Residue swaps in a nanobody against a Campylobacter Tram-like protein

Target, a Tram-like protein from an unclassified Campylobacter (possibly one domain of it): MNTLNKGINMLNFTNMNYIDLKAFTKKKTIFCALNSNAFCMSYEGKNRFLQKDGLALLSLQEELYKTFNLKQKLRYFFIKNALCSKAKTILEEKGFICSYVI

Starting nanobody (both chains numbered sequentially): QVQLVESGGGSVQAGGSLRLSCAASGNIRSLFAMGWFRQGPGKEREGVASIETGDGSTYYTDSVKGRFTISQDNAKNTIYLQMNSLKPEDTAMYFCAGFRPPSGTLRSGLPDFYWGRGTQVTVSS

Backbone model:
């Protein structure tokens, strides 16, 4: 797995604000934070992140954008564990920058 | 714990140059990137430049592009900011920062930033 931290500009990540996801998902392994520049999500589960998980993540992202009237064009997905190539592909096709954080 | 120590600040006439250094120590293997922020009189702290420690990719705020250059010496765990063509508007306290991208830290809603104490740069007209 060679998703290096391409496109991560630390200048975009100051003053991030947490979004509480309890009203949107029962999953405890998904997190979300944003600022005026960037919308960030992470998966911190131990299981491999599969295509179905990527589709669910995209649906959640769309719901959050609609609910909070979000406009950020920079979108990041952070993951510590294995990211299935099909999941990576669909996230990137929808504009996510996928990055491994060890 | 990561410690960041800046040096190289000072006073200079407009048009002049300064080179800032930031040495990192402690648990530095966890840092993904290092960079420079600044805070001028009556202003909020703003990003200036950053470098990814792994592949050397660099980023700059628009107001410094073409004038400032960030670089790294991985053997010394040090980054530099070469500041050329300085303007009075560049007067600020310059802070070195280290960055761990959000994984696990999004539970708290914050990426991990480590900050130096800052070094003053004053550019007189």
């Amino acid at each position: 797995m060679n998703t290096l931290n391409k496109g991560i500009n630390m200048l975009n990540f100051t003053n991030m604000n947490y979004i509480d996801l309890k009203a949107f998902t029962k999953k405890k392994t998904i997190f979300c934070a944003l600022n005026s520049n960037a919308f960030c999500m992470s998966y911190e589960g131990k299981n491999r992140f599969l295509q179905k998980d990527g589709l669910a993540l995209l649906s959640l992202q769309e719901e959050l954008y609609k609910t909070f009237n979000l406009k950020q064009k920079l979108r990041y997905f952070f993951i510590k564990n294995a990211l299935c190539s099909k999941a990576k592909t669909i996230l990137e096709e929808k504009g996510f920058i996928c990055s491994y954080v060890i | 714990q990561v410690q960041l120590v800046e040096s190289g600040g000072g006073s200079v006439q407009a048009g002049g140059s300064l080179r800032l250094s930031c040495a990192a120590s402690g648990n530095i293997r966890s840092l993904f990137a290092m960079g420079w922020f600044r805070q001028g009189p009556g202003k909020e702290r703003e990003g200036v430049a950053s470098i990814e420690t792994g592949d050397g990719s660099t980023y700059y705020t628009d107001s410094v592009k073409g004038r400032f250059t960030i670089s790294q010496d991985n053997a010394k765990n040090t980054i530099y900011l070469q500041m050329n063509s300085l303007k009075p508007e560049d007067t600020a306290m310059y802070f070195c920062a280290g960055f761990r991208p959000p994984s696990g830290t999004l539970r708290s809603g914050l990426p991990d930033f480590y900050w130096g104490r800052g070094t003053q740069v004053t550019v007189s007209s």

All structures and binding effects described here were predicted by computation, not measured in a laboratory.

Trial 1. Threonine in place of binder Tyr59, proline in place of Gly104 and serine in place of Arg107 gave a looser predicted grip than the starting design. Tyr59 had rested against target Asn9 and Arg107 against target Phe31, while Gly104 had no steady contact. The variant could not be placed reliably. Shorter side chains or a stiffer CDR3 loop may have been responsible.

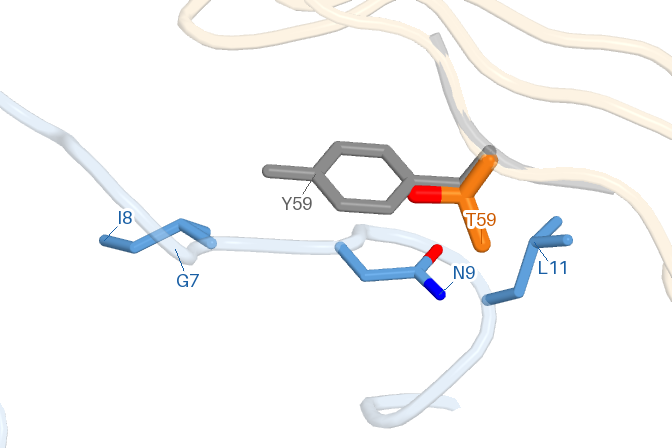
Threonine in place of Tyr59, overlaid on the earlier pose near target Asn9, with the old side chain gray, the new one orange and target residues blue. Dashes in these pictures mark polar contacts in a single prediction; the description keeps to bonds found in a majority of the models.

Trial 2. With tyrosine in place of Gly35, glutamine in place of Ser50 and valine in place of Pro102, predicted affinity was far lower than for the running best. Ser50 had hydrogen-bonded to target Asn9 and touched the helical Met10 and Leu11; Gly35 had grazed target Met10, and Pro102 had met target Phe78. No dependable pose emerged, possibly because larger residues crowded the helix.

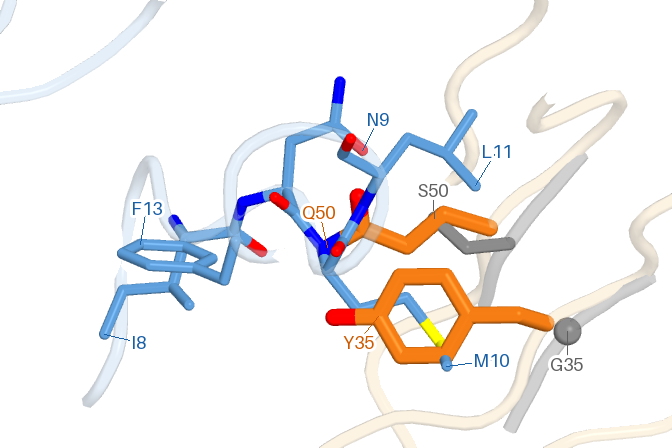
Glutamine in place of Ser50 and tyrosine in place of Gly35, overlaid on the earlier pose near target Asn9, Met10 and Leu11.

Trial 3. The variant with leucine in place of Gly98 was predicted to bind about as well as the running best. Like the glycine, the leucine only brushed target Met10, and binder Phe37 lost its contact with that residue. The added hydrophobic bulk apparently found nothing to fill.

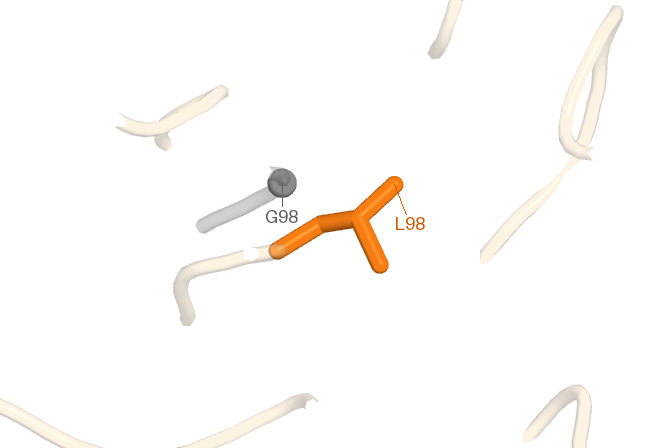
Leucine in place of Gly98, with no target residue near enough to draw.

Trial 4. The predicted effect of serine in place of Gly35 was a reduction in binding. The glycine had lain at the edge of target Met10, and the variant had no reliable pose. Since this small swap acted alone, the position probably had little room for a side chain.

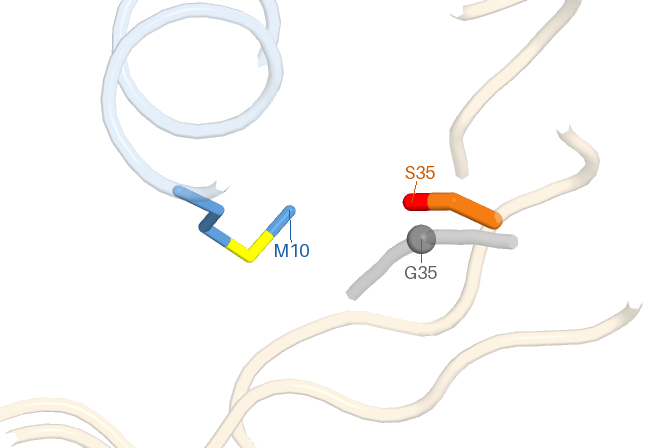
Serine in place of Gly35, with target Met10.

Trial 5. Leucine in place of Gly109 left the predicted grip about unchanged. The glycine had scarcely reached target Tyr18, whereas the leucine lay against both Tyr18 and Phe31. In a shifted pose, binder Glu52 hydrogen-bonded to the backbone of target Gly7, but binder Leu106 left the target strand from Cys40 to Ser42. Gains and losses seemed to cancel.

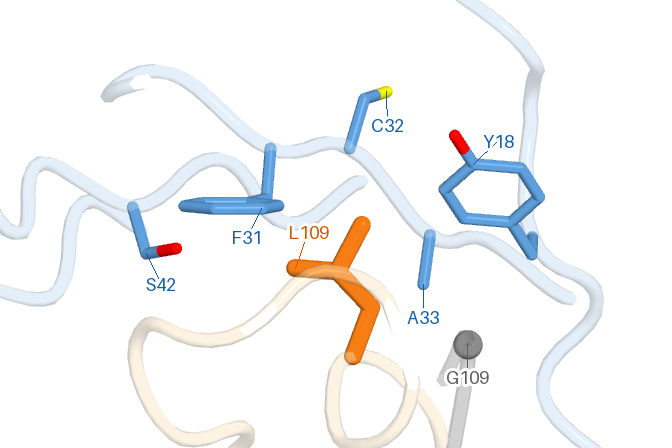
Leucine in place of Gly109, with target Tyr18, Phe31 and Ser42.

Trial 6. With glutamine in place of Phe32, lysine in place of Ser50 and isoleucine in place of Phe99, predicted affinity was lower. Phe32 had covered target Asn5 and Ile8, and Phe99 target Ile8, Met10 and Phe13. The variant's placement was uncertain. Either the lost rings or a long, charged residue beside target Met10 and Leu11 could have been costly.

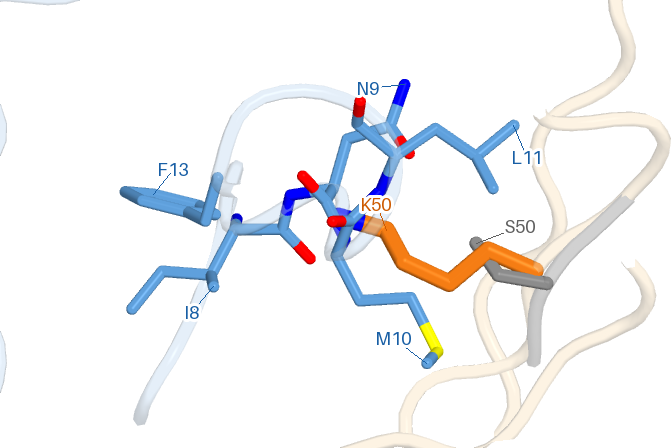
Lysine in place of Ser50, overlaid on the earlier pose near target Asn9, Met10 and Leu11.

Trial 7. The variant with leucine in place of Pro101 and tyrosines in place of Arg107 and Gly109 was predicted to bind much like the running best. Leu101 newly reached target Phe78, and Tyr109 met target Phe31 and Glu44. However, the pose moved, Tyr107 lacked the arginine's contact with target Phe31, and binder Leu106 left target Phe31, Cys40 and Met41. Packing appeared to have been redistributed.

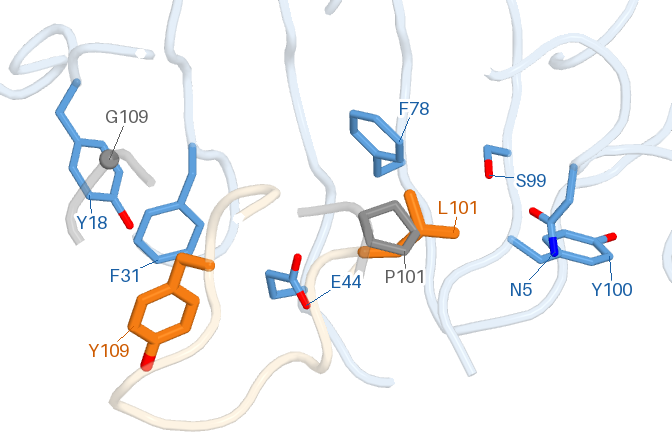
Leucine in place of Pro101 and tyrosine in place of Gly109, with target Phe31, Glu44 and Phe78.

Trial 8. The predicted effect of phenylalanine in place of Glu52, threonine in place of Ser103 and glycine in place of Leu106 was a reduction in binding. Glu52 and Ser103 had made only glancing contacts, but Leu106 had sat on target Phe31 and Cys40 to Ser42. No trustworthy pose resulted. Losing that hydrophobic contact was a plausible but unisolated cause.

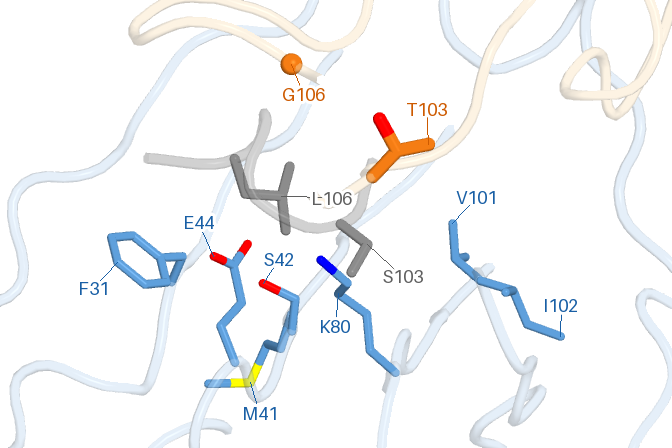
Glycine in place of Leu106 and threonine in place of Ser103, overlaid on the earlier pose near target Phe31, Ser42 and Val101.

Trial 9. Leucine in place of Pro101, on its own, tightened the predicted grip, and this variant became the running best. The proline had lacked a steady partner, whereas the leucine touched target Asn5. The backbones of binder Leu106 and Arg107 gained hydrogen bonds to target Glu44, although binder Phe37 left target Met10 and Pro102 left target Phe78. Removing the proline's ring may have let CDR3 settle more favorably.

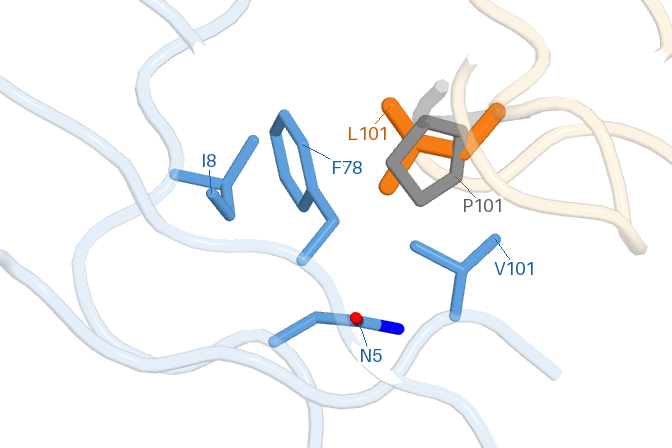
Leucine in place of Pro101, with target Asn5, Ile8 and Phe78.

Trial 10. With glycine in place of Ser50, methionine in place of Ala97 and glutamine in place of Leu101, predicted affinity was far lower. The swaps removed the hydroxyl that had bonded to target Asn9, added bulk near target Met10 and made the residue facing target Asn5 polar. Without a reliable pose, their contributions could not be separated.

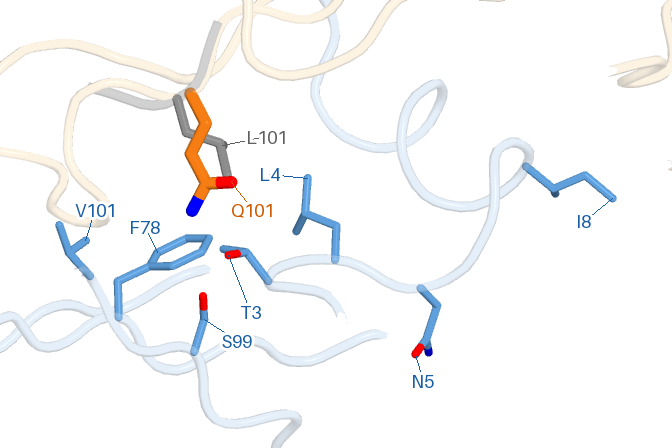
Glutamine in place of Leu101, with target Asn5, Ile8 and Phe78.

Trial 11. The variant with leucine in place of Phe32, tyrosine in place of Ala33 and isoleucine in place of Thr105 was a weaker predicted binder. Leu32 lost the ring's contacts with target Asn5 and Ile8, while Tyr33 kept target Met10 and added Ile8. Ile105 packed broadly but could not replace the threonine's hydrogen bonds to target Ser42 and Glu44. Binder Arg107 also lost its bond to Glu44. New contacts elsewhere apparently did not compensate.

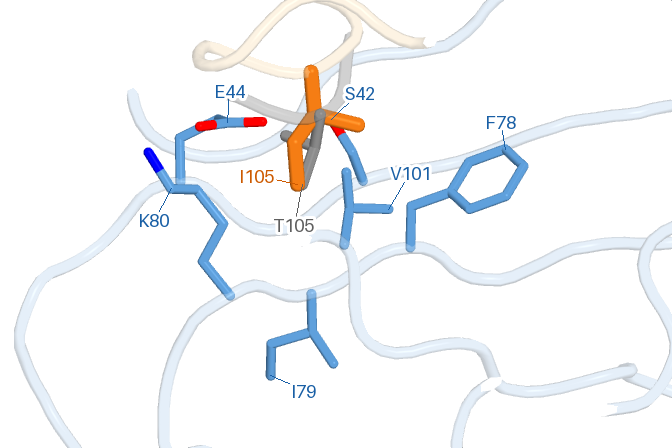
Isoleucine in place of Thr105, with target Ser42, Glu44, Phe78 and Lys80.

Trial 12. The predicted effect of tyrosine in place of Phe32 was neutral, and the swap was not kept. The ring stayed on target Asn5 and Ile8, and a hydrogen bond formed to the Asn5 backbone. That bond may have merely repaid the cost of taking polar groups out of water.

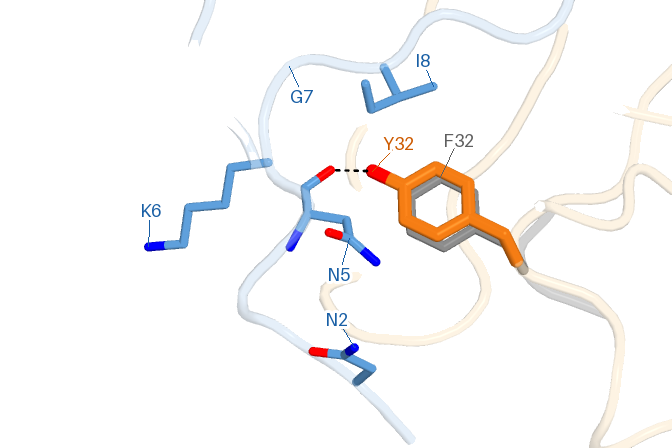
Tyrosine in place of Phe32, with target Asn5 and Ile8.

Trial 13. Methionine in place of Phe99, asparagine in place of Leu106 and lysine in place of Arg107 tightened the predicted grip, and all were carried forward. Met99 kept target Met10 but not Phe13. The pose shifted: positions 106 and 107 gave up their packing around target Phe31 and bonds to Glu44 for backbone hydrogen bonds to target Lys80. Binder Phe37 regained target Met10 and Pro102 regained target Phe78, while binder Ser50 lost its bond to target Asn9. With so much lost, the contacts did not readily explain the gain.

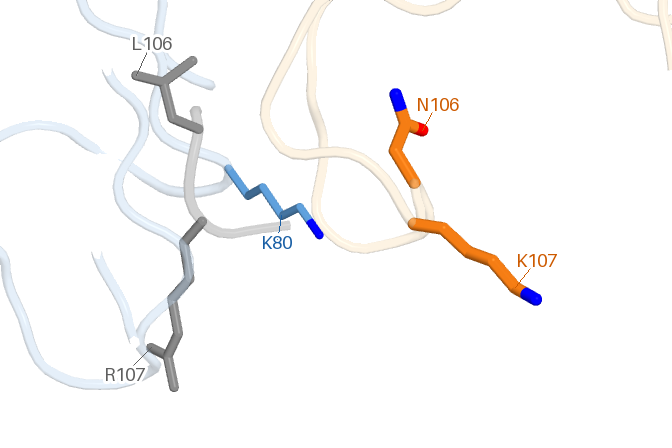
Asparagine in place of Leu106 and lysine in place of Arg107, with target Lys80 and the old binder overlaid on the new pose.

Trial 14. With tyrosine again in place of Phe32, predicted affinity was higher, and the swap was kept. The phenylalanine had touched only target Ile8; the tyrosine also reached Asn5 and hydrogen-bonded to the backbone of Gly7 and Ile8. Binder Glu52 bonded to the same stretch, and Leu101 returned to target Asn5. The contrast with trial 12 suggested that the hydroxyl's value depended on how this target loop was presented.

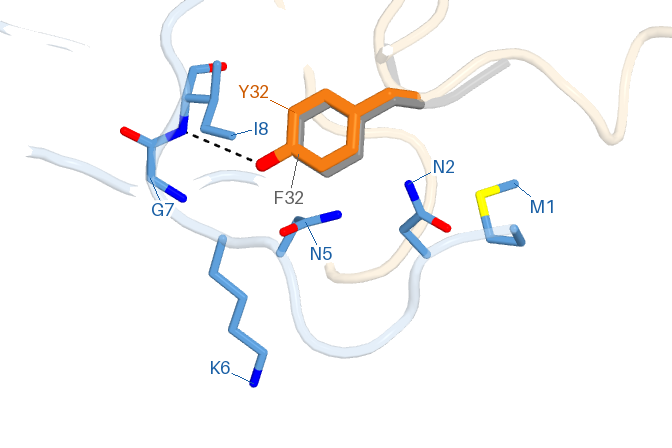
Tyrosine in place of Phe32, with target Asn5, Gly7 and Ile8.

Trial 15. The variant with serine in place of Arg29, aspartate in place of Glu52 and glutamine in place of Asp112 was a far weaker predicted binder. Positions 29 and 112 had no steady contact before or after. The shorter Asp52 kept the backbone bond to target Ile8 but not to Gly7. As the pose changed, binder Tyr59 engaged those residues and Tyr32 lost its hold on them. That rearrangement could not be assigned to one swap.

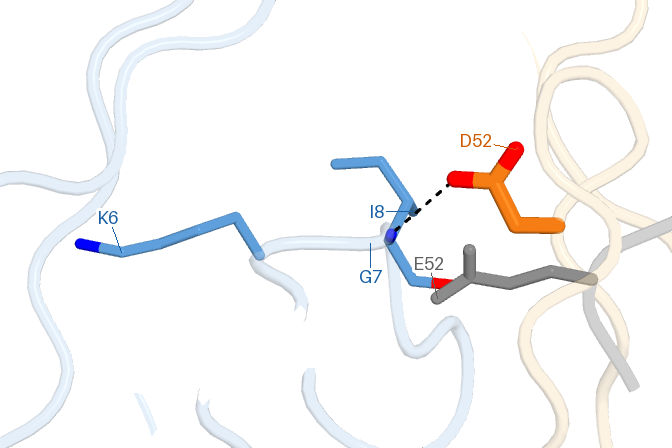
Aspartate in place of Glu52, with target Lys6, Gly7 and Ile8.

Trial 16. The predicted effect of arginine in place of Lys107 was neutral, so lysine stayed. The backbone bond to target Lys80 gave way to faint contact with target Glu44 and Lys80, suggesting that the bond had contributed little.

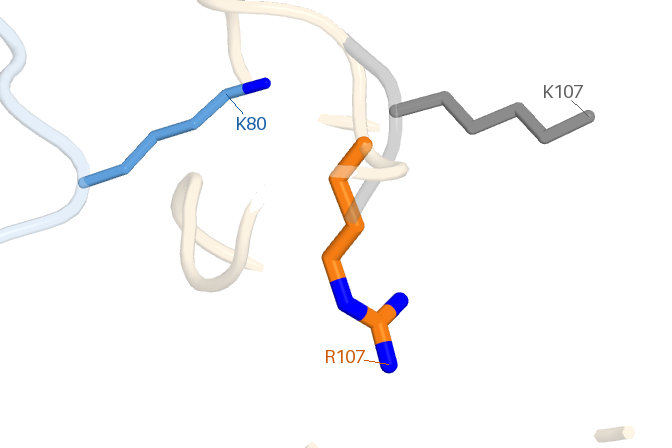
Arginine in place of Lys107, with target Lys80.

Trial 17. Aspartate in place of Glu52, glycine in place of Asn106 and arginine in place of Lys107 tightened the predicted grip, giving a new running best. Asp52 lay against target Gly7 and Ile8 and bonded to the Ile8 backbone. Gly106 and Arg107 released target Lys80, the glycine barely reaching target Phe31 and the arginine settling on target Tyr18. Binder Tyr32 traded its backbone bonds for packing on target Leu4 and Val101, and Arg29 bonded through its backbone to target Asn2. Glycine may have freed the loop, but each swap had appeared earlier in a variant that brought no gain, so context probably mattered.

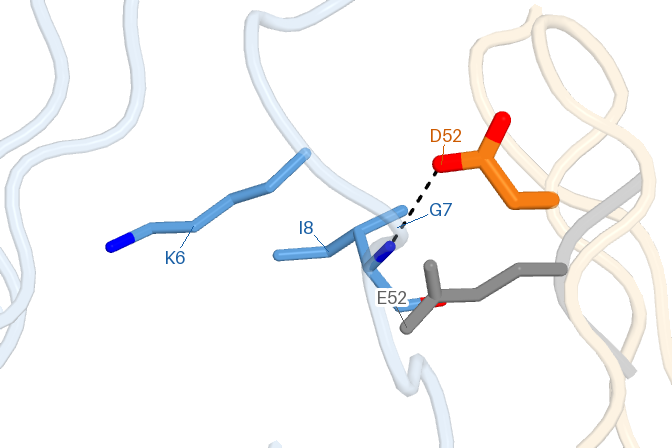
Aspartate in place of Glu52, with target Lys6, Gly7 and Ile8.

Trial 18. With phenylalanine in place of Tyr32, tyrosine in place of Leu110 and glycine in place of Pro111, predicted affinity was far lower. Leu110 had nestled among target Tyr18, Phe31 to Ala33 and Cys40 to Ser42, whereas Tyr110 reached only Thr14. Gly111 lost the proline's packing on target Phe13 and Phe78 and its backbone bond to Tyr18. In the altered pose, residue 32 moved from target Asn2 and Leu4 toward Phe78. The swaps had probably dislodged a hydrophobic anchor in CDR3.

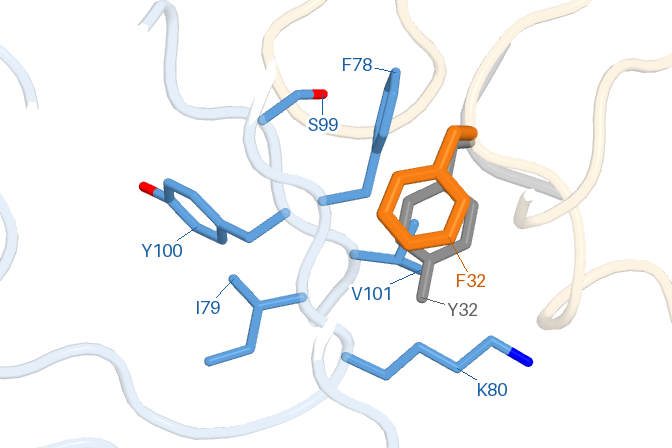
Phenylalanine in place of Tyr32, with target Phe78, Lys80 and Val101 and the old binder overlaid on the new pose.

Trial 19. The variant with threonine in place of Pro111 was a far weaker predicted binder. The proline's contacts with target Phe13, Tyr18 and Phe78 vanished, leaving the threonine just grazing target Met16. The pose shifted, and binder Arg29 and Tyr32 both left target Asn2. This single swap suggested that the rigid, nonpolar ring both fitted the aromatic surface and held the loop in shape.

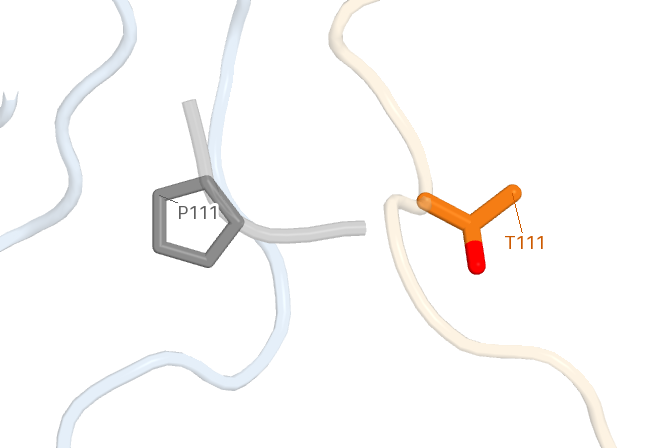
Threonine in place of Pro111, with the old binder overlaid on the new pose and no target residue near enough to draw.

The best design was that of trial 17, which had a confidently modelled interface and was predicted to bind far better than the start. It differed from the start by Tyr32, Asp52, Met99, Leu101 and Gly106, with position 107 back to arginine.

Final nanobody: QVQLVESGGGSVQAGGSLRLSCAASGNIRSLYAMGWFRQGPGKEREGVASIDTGDGSTYYTDSVKGRFTISQDNAKNTIYLQMNSLKPEDTAMYFCAGMRLPSGTGRSGLPDFYWGRGTQVTVSS

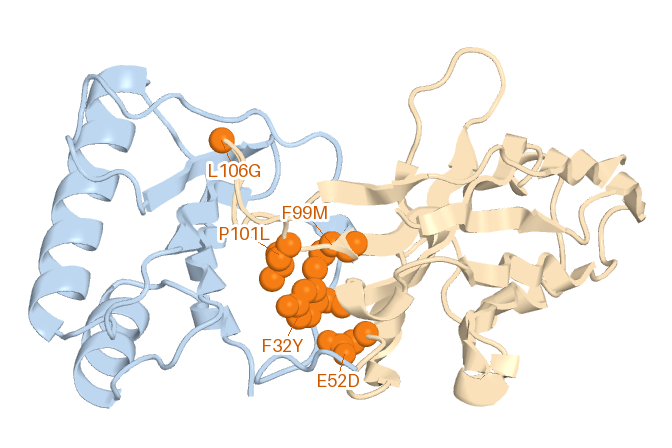
The final complex, with the target pale blue, the binder pale orange and side chains that differ from the start as orange spheres.

The predictions favored nonpolar cover for two target surfaces. The patch around target Met10, Leu11, Phe13 and Thr14 was met by binder Ala33, Phe37, Met99 and Phe113. The target's strands and nearby aromatic rings took Leu110, Pro111 and Leu101, with single swaps supporting proline at 111 and leucine at 101. Polar groups suited the target loop from Gly7 to Asn9, where binder Ser50, Asp52, Asp55 and Tyr59 made hydrogen bonds, largely to backbone. Tyrosine was favored at binder position 32, though not in every background, and position 106 needed no side chain in the final pose.

The predictions argued against replacing binder Pro111 or adding a side chain at Gly35. They also disfavored changing Ser50 or Leu110, although those swaps were only tried in combination. Extra bulk at binder position 98 or 109 brought no predicted gain, and new contacts often came at the expense of existing ones.